An antibody Fv against a UPF0033 domain-containing protein

The starting design was an antibody Fv that sat along a strand and an adjoining helix of the UPF0033 domain-containing protein from Candidatus Synechococcus spongiarum. All structures and binding effects here were computed, and only experiments could confirm them.

Target: MGLDLRGVPCPLNAVRCQLAFEKLTVGEGLRVTLDSGEPLESVVRQFLDAGQQVDVEINSEQDATVLVTRLSP

Starting design, numbered sequentially along each chain: VH: EVQLVQSGAEVKKPGASVKVSCKASGYTFTDYNIHWVRQAPGQGLEWIGGISPGEPFKYYRRKFQGRVTMTADTSTSTVYMELSSLRSEDTAVYYCARALLLSGDLSSALAYWGQGTLVTVSS VL: DVQVTQSPSSLSASVGDRVTITCRSSQSLVRSDGKKLLSWYLHKPGKAPQLLIYDASNRFSGVPDRFSGSGSGTDFTLTISSLQPEDFATYYCLQYWSLLRTFGQGTKVEIK

Heavy Pro56, Lys58, Tyr60 and Arg62, running from CDR-H2 into the framework, made backbone hydrogen bonds with target Val54, Val56 and Ile58. Heavy Phe57 lay between the target's strand and helix, and heavy Glu55 formed a salt bridge with target Arg45. CDR-L3 reached target residues including Leu40, Glu41 and Glu61. Each design was built on, and compared with, the best so far, called the template.

Design 1. Heavy Leu101Gly/light Leu29Ile replaced CDR-H3 and CDR-L1 residues that had no steady contact with the target. Predicted affinity was higher, and this became the template. Neither new residue engaged the target, and heavy Gln65 lost its hydrogen bond to target Glu57, so the contacts did not explain the gain.

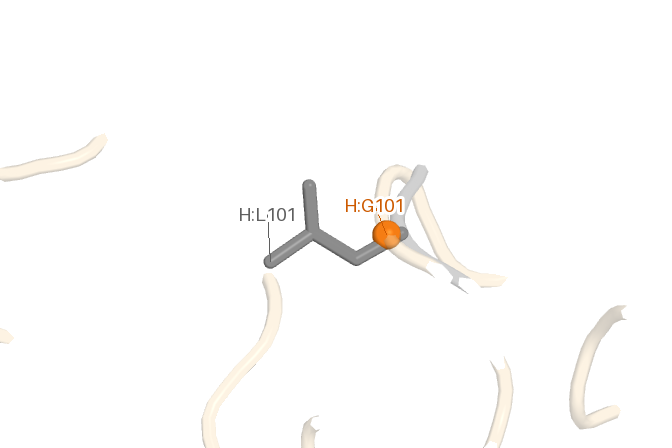
Heavy Leu101Gly, with the old side chain gray and the new residue orange; target residues, blue elsewhere, are too distant to appear. Only one of the repeated predictions is pictured each time, with dashes for its possible hydrogen bonds; the text goes by what most predictions agree on, which may be fewer bonds.

Design 2. Light Leu99Phe enlarged a CDR-L3 residue resting against target Leu40 and Val56. The result was expected to be a weaker binder. The ring touched target Leu40, Glu41, Val44 and Ile58, while heavy Tyr59 lost contact with target Ile58, suggesting that the extra bulk disturbed neighbouring packing.

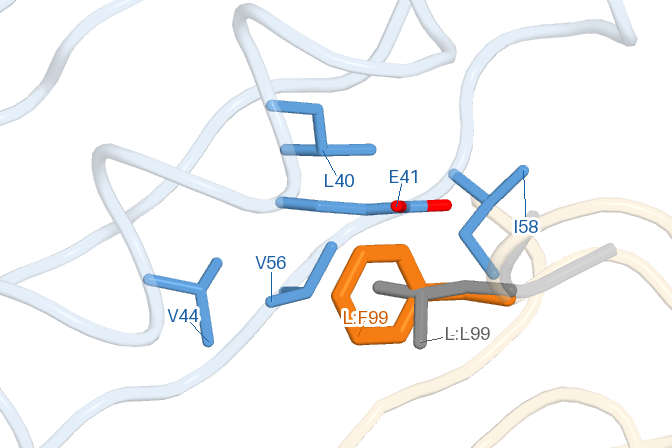
Light Leu99Phe with target Leu40, Glu41, Val44, Val56 and Ile58.

Design 3. Light Gln95His changed a CDR-L3 residue with no regular target partner. The replacement was predicted to be advantageous and was kept. Histidine only grazed target Glu61, and light Trp97 left target Ser36. A favourable approach of the imidazole to the carboxylate may have helped.

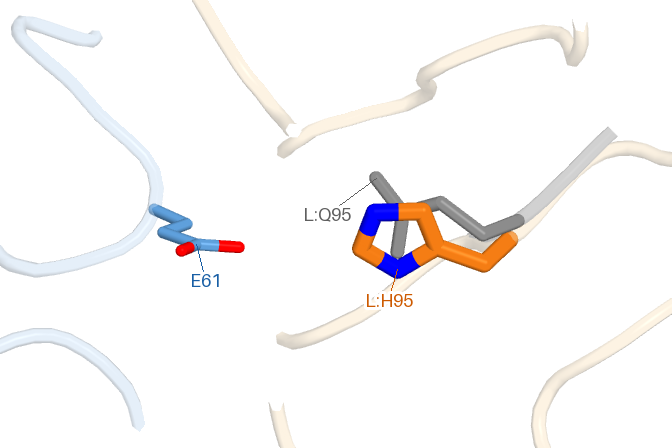
Light Gln95His beside target Glu61.

Design 4. Light Leu99Phe was made on the new template, where the leucine still met target Leu40 and Val56. Predicted affinity was much lower. Phenylalanine kept both partners and added target Val44 and Ile58, so the wider contact may have reflected crowding.

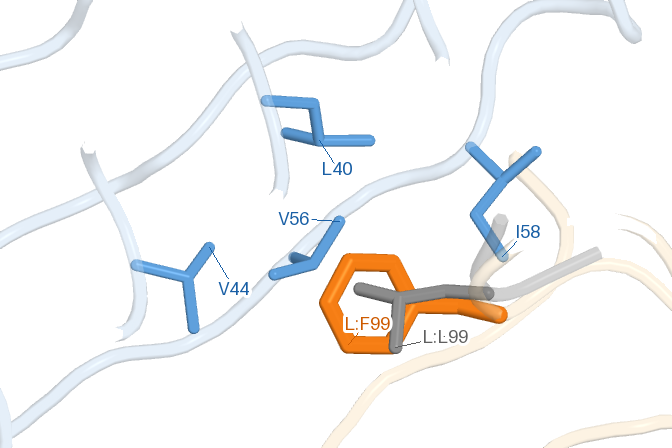
Light Leu99Phe with target Leu40, Val44, Val56 and Ile58.

Design 5. Heavy Lys58Thr altered a CDR-H2 residue whose backbone paired with target Val54 and Val56. It was predicted to be severely damaging. The complex could not be modelled reliably, leaving the cause unclear, but the side chain evidently mattered even where the contacts ran through the backbone.

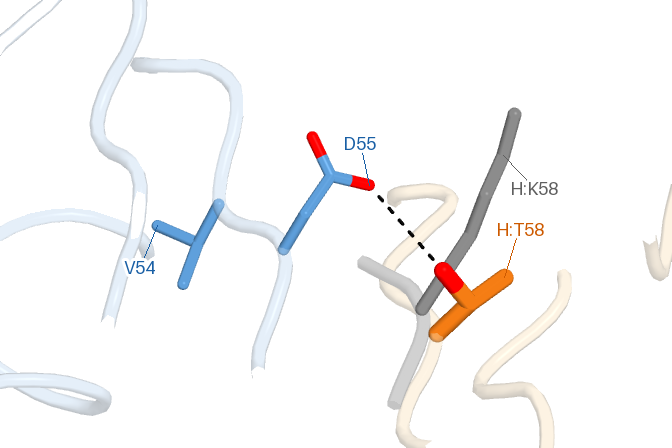
Heavy Lys58Thr with target Val54 and Asp55.

Design 6. Heavy Phe57Leu/Gly104Asp changed the ring lying against target Val44, Leu48 and Val54, and a CDR-H3 glycine brushing target Arg45. The pair was predicted to be tolerated, without gain, so the template stayed. Leucine kept the same partners, apparently an adequate hydrophobic substitute, while aspartate only skimmed target Arg45 and formed no salt bridge.

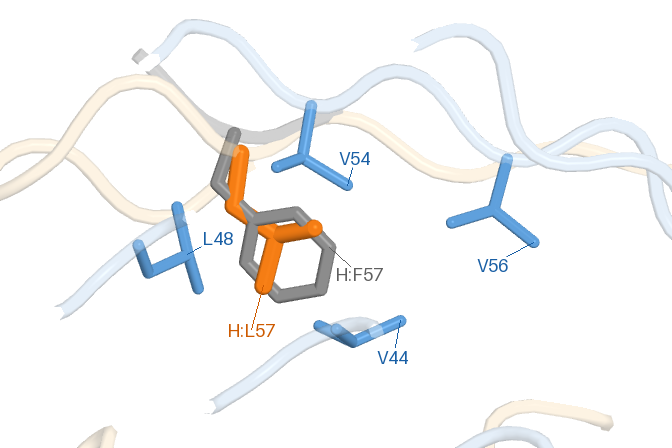
Heavy Phe57Leu with target Val44, Leu48, Val54 and Val56.

Design 7. Heavy Phe57Leu/Leu106Tyr combined the same replacement with one at a CDR-H3 leucine touching target Glu41. Predicted affinity was about the same, and neither was kept. Heavy Leu57 again held the hydrophobic patch. The tyrosine met target Glu41 and Val44 and hydrogen-bonded to target Arg45, with no evident net benefit.

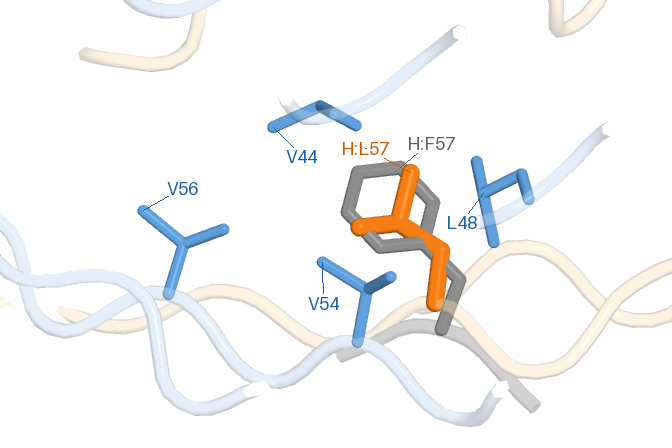
Heavy Phe57Leu near target Val44, Leu48, Val54 and Val56.

Design 8. Heavy Pro56Asn replaced the proline that leaned on target Gln53 and paired with the backbone of target Val54. Predicted affinity fell. Asparagine preserved both interactions, so the cost may have come from losing proline's restraint on the loop.

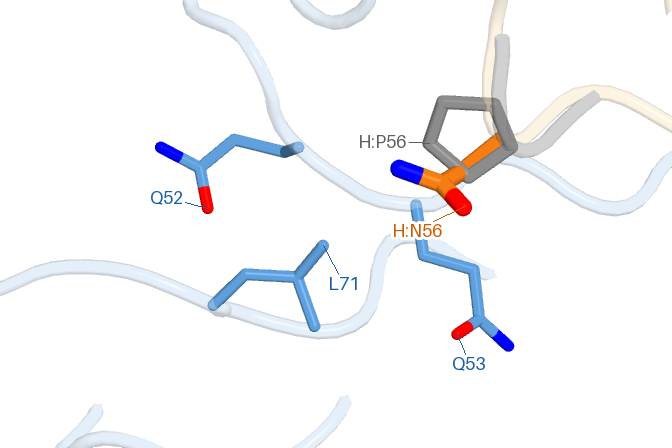
Heavy Pro56Asn with target Gln52, Gln53 and Leu71.

Design 9. Heavy Gly101Ser added a small side chain at a CDR-H3 position lacking steady target contact. It was predicted to be tolerated, though no better, and glycine remained. Serine found no partner either, consistent with the lack of effect.

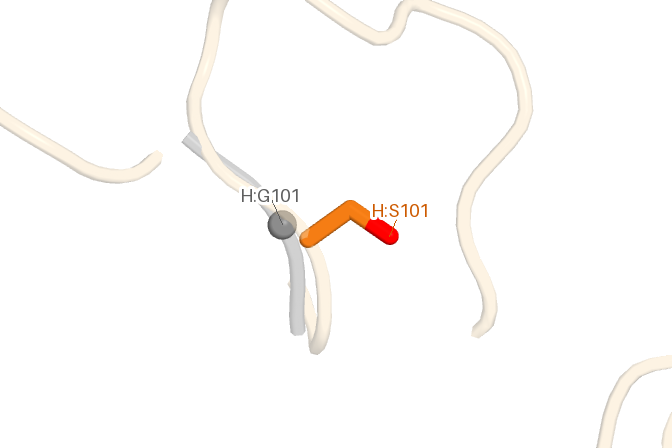
Heavy Gly101Ser, with no target residue near enough to draw.

Design 10. Heavy Tyr59Trp/Gly104Trp enlarged a CDR-H2 residue touching target Val56 and the glycine near target Arg45. A far weaker binder was expected. Both indoles made only glancing contact. Despite new interactions elsewhere, heavy Trp47 left target Ile58, and heavy Pro56 lost both target Gln53 and its backbone bond to target Val54. The bulk probably disturbed the strand pairing.

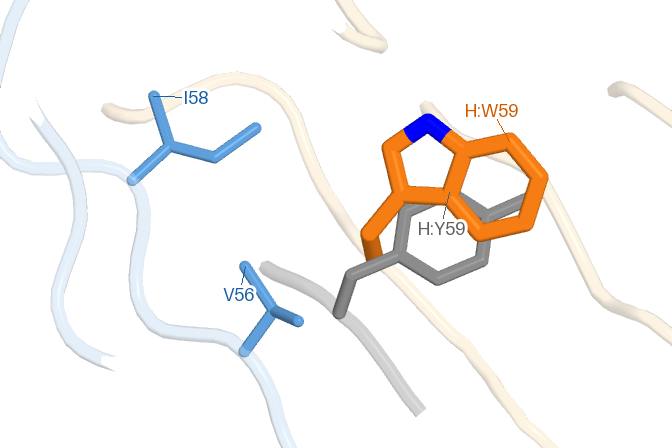
Heavy Tyr59Trp with target Val56 and Ile58.

Design 11. Heavy Tyr59Phe removed the hydroxyl from the ring touching target Val56. Predicted affinity rose, and the design became the template. The ring now rested on target Ile58 instead, and these aliphatic surroundings plausibly suited a wholly nonpolar side chain.

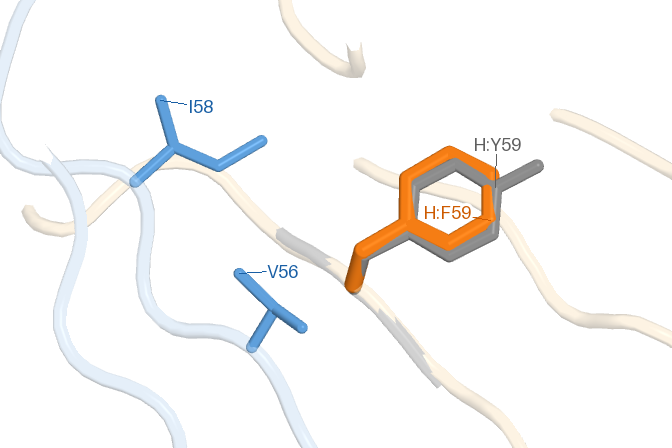
Heavy Tyr59Phe with target Val56 and Ile58.

Design 12. Heavy Phe57Ile put a beta-branched residue where the ring met target Val44, Leu48 and Val54. This was predicted to be very damaging. Isoleucine missed target Val44, and heavy Leu106 lost target Glu41. Since leucine had covered the whole patch, shape was a likelier cause than size.

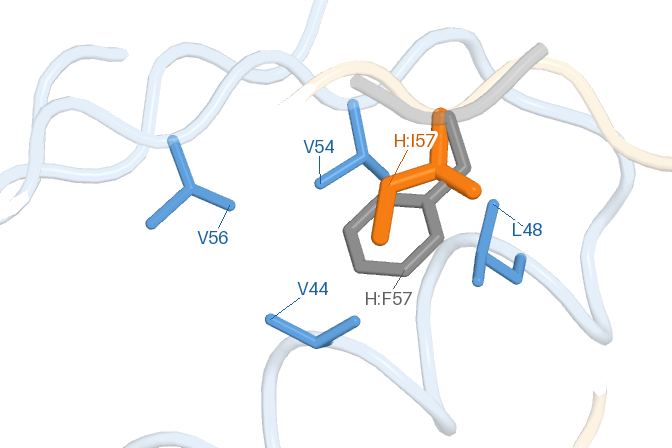
Heavy Phe57Ile with target Val44, Leu48, Val54 and Val56.

Design 13. Heavy Phe57Tyr added a hydroxyl to the ring in that same patch. Predicted affinity dropped sharply. The contacts were unchanged and offered no explanation, although burying a polar group among hydrophobic side chains could have been costly.

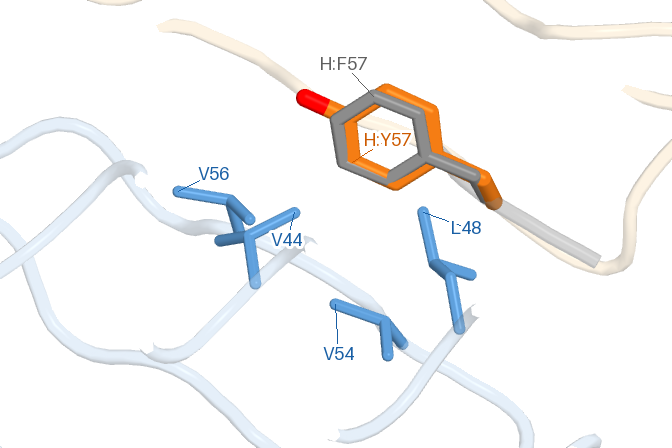
Heavy Phe57Tyr with target Val44, Leu48, Val54 and Val56.

Design 14. Light His95Gln restored the original residue where histidine by now lay against target Glu61. The reversion was expected to give a weaker binder. Glutamine lost that contact, though light Trp97 regained target Ser36, supporting the idea that the histidine contact was the more useful one.

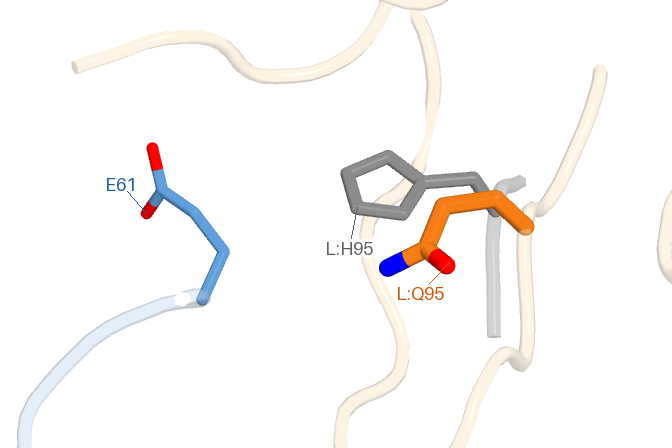
Light His95Gln beside target Glu61.

Design 15. Heavy Lys58Trp/light Leu100Arg changed the strand-pairing lysine and a CDR-L3 leucine touching target Ile58 and Glu61. Together they were predicted to be highly damaging. Arginine kept those partners and added hydrogen bonds to target Ser36, Ser60 and Asp63. However, heavy Trp58 and Arg62 lost their backbone bonds to the target strand, which likely outweighed those additions.

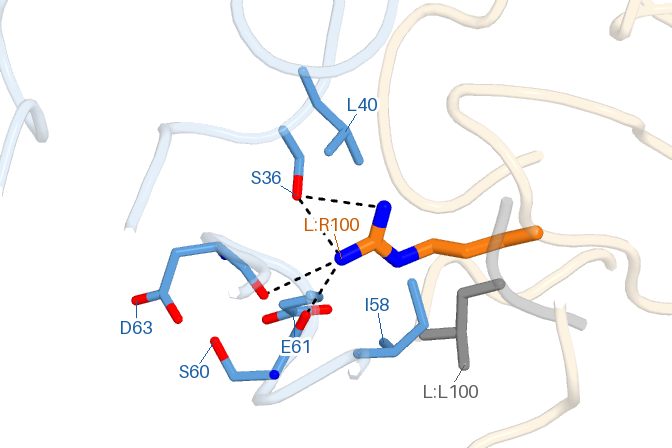
Light Leu100Arg with target Ser36, Leu40, Ile58, Ser60, Glu61 and Asp63.

Design 16. Heavy Phe59Trp enlarged the ring resting on target Ile58. The design was expected to be a much weaker binder. Tryptophan found no stable contact, heavy Arg62 lost its hydrogen bond to target Asn59, and light His95 left target Glu61. As in design 10, the indole seemed too large for this site.

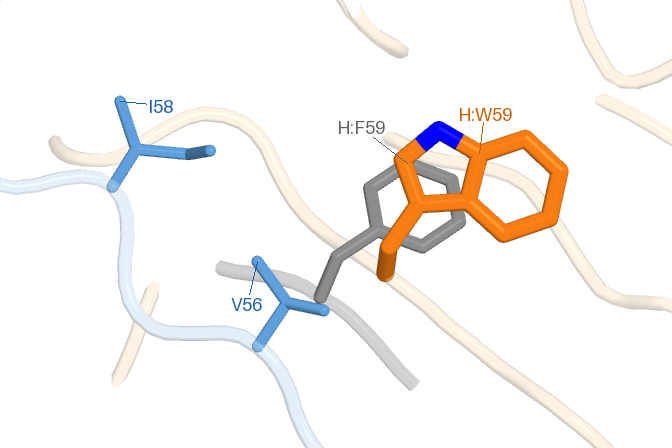
Heavy Phe59Trp with target Val56 and Ile58.

Design 17. Heavy Pro56Leu/Leu106Val replaced the proline contacting target Gln53 and Val54 and the leucine touching target Glu41. Predicted affinity was far lower. Heavy Leu56 kept the proline's contacts, but the shorter valine disengaged, heavy Glu55 lost target Arg45 and Leu48, and light His95 lost target Glu61. A looser loop, reduced reach or both could have been responsible.

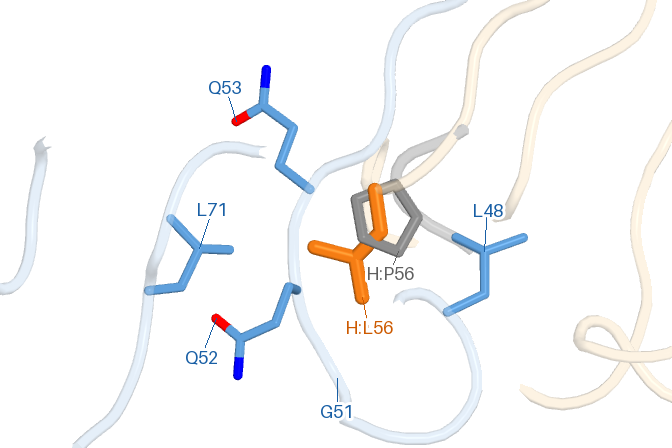
Heavy Pro56Leu with target Leu48, Gly51, Gln52, Gln53 and Leu71.

Design 18. Heavy Gly104Arg/light Leu99Phe changed the glycine near target Arg45 and the leucine now touching target Leu40, Val56 and Ile58. Predicted affinity was essentially unchanged, and the template stayed. Arginine reached target Leu48 and formed a salt bridge with target Asp49, while heavy Glu55 lost its own to target Arg45. Phenylalanine met target Leu40, Val44 and Ile58. Given its cost on earlier templates, the arginine may have compensated, but that replacement was never tested alone.

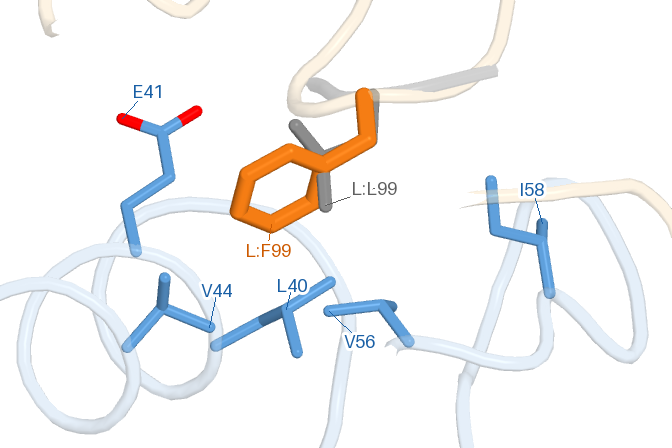
Light Leu99Phe with target Leu40, Glu41, Val44, Val56 and Ile58.

The best overall was design 11, carrying heavy Tyr59Phe/Leu101Gly and light Leu29Ile/Gln95His. Its interface was modelled with confidence, and it was expected to be a far stronger binder than the starting design.

Final design: VH: EVQLVQSGAEVKKPGASVKVSCKASGYTFTDYNIHWVRQAPGQGLEWIGGISPGEPFKFYRRKFQGRVTMTADTSTSTVYMELSSLRSEDTAVYYCARALGLSGDLSSALAYWGQGTLVTVSS VL: DVQVTQSPSSLSASVGDRVTITCRSSQSIVRSDGKKLLSWYLHKPGKAPQLLIYDASNRFSGVPDRFSGSGSGTDFTLTISSLQPEDFATYYCLHYWSLLRTFGQGTKVEIK

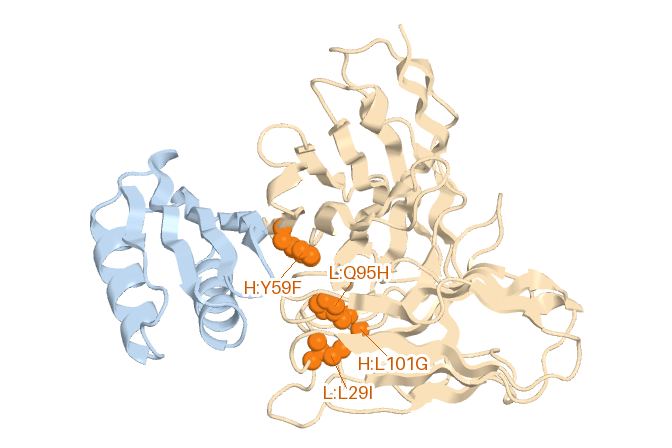
The final complex, with the target pale blue, the binder pale orange and side chains differing from the start as orange spheres.

The predictions favoured a binder that paired heavy Pro56, Lys58, Tyr60 and Arg62 with the target strand through their backbones, keeping the proline and lysine in place. Beside that pairing, they favoured closely fitting nonpolar side chains: phenylalanine at heavy 57 against target Val44, Leu48 and Val54, phenylalanine at heavy 59 against target Ile58, and leucine at light 99 against target Leu40, Val56 and Ile58. Leucine also served at heavy 57, though it was tested only in pairs. Histidine at light 95 was preferred to glutamine beside target Glu61, while heavy Gly101 and light Ile29 helped as a pair for reasons that remained unclear.

The changes to avoid, by these predictions, were ring hydroxyls at heavy 57 or 59, isoleucine at heavy 57, tryptophan at heavy 59 and phenylalanine on its own at light 99. Extra contacts were no guarantee of higher predicted affinity, and they never rescued a design that had lost part of its pairing with the target strand.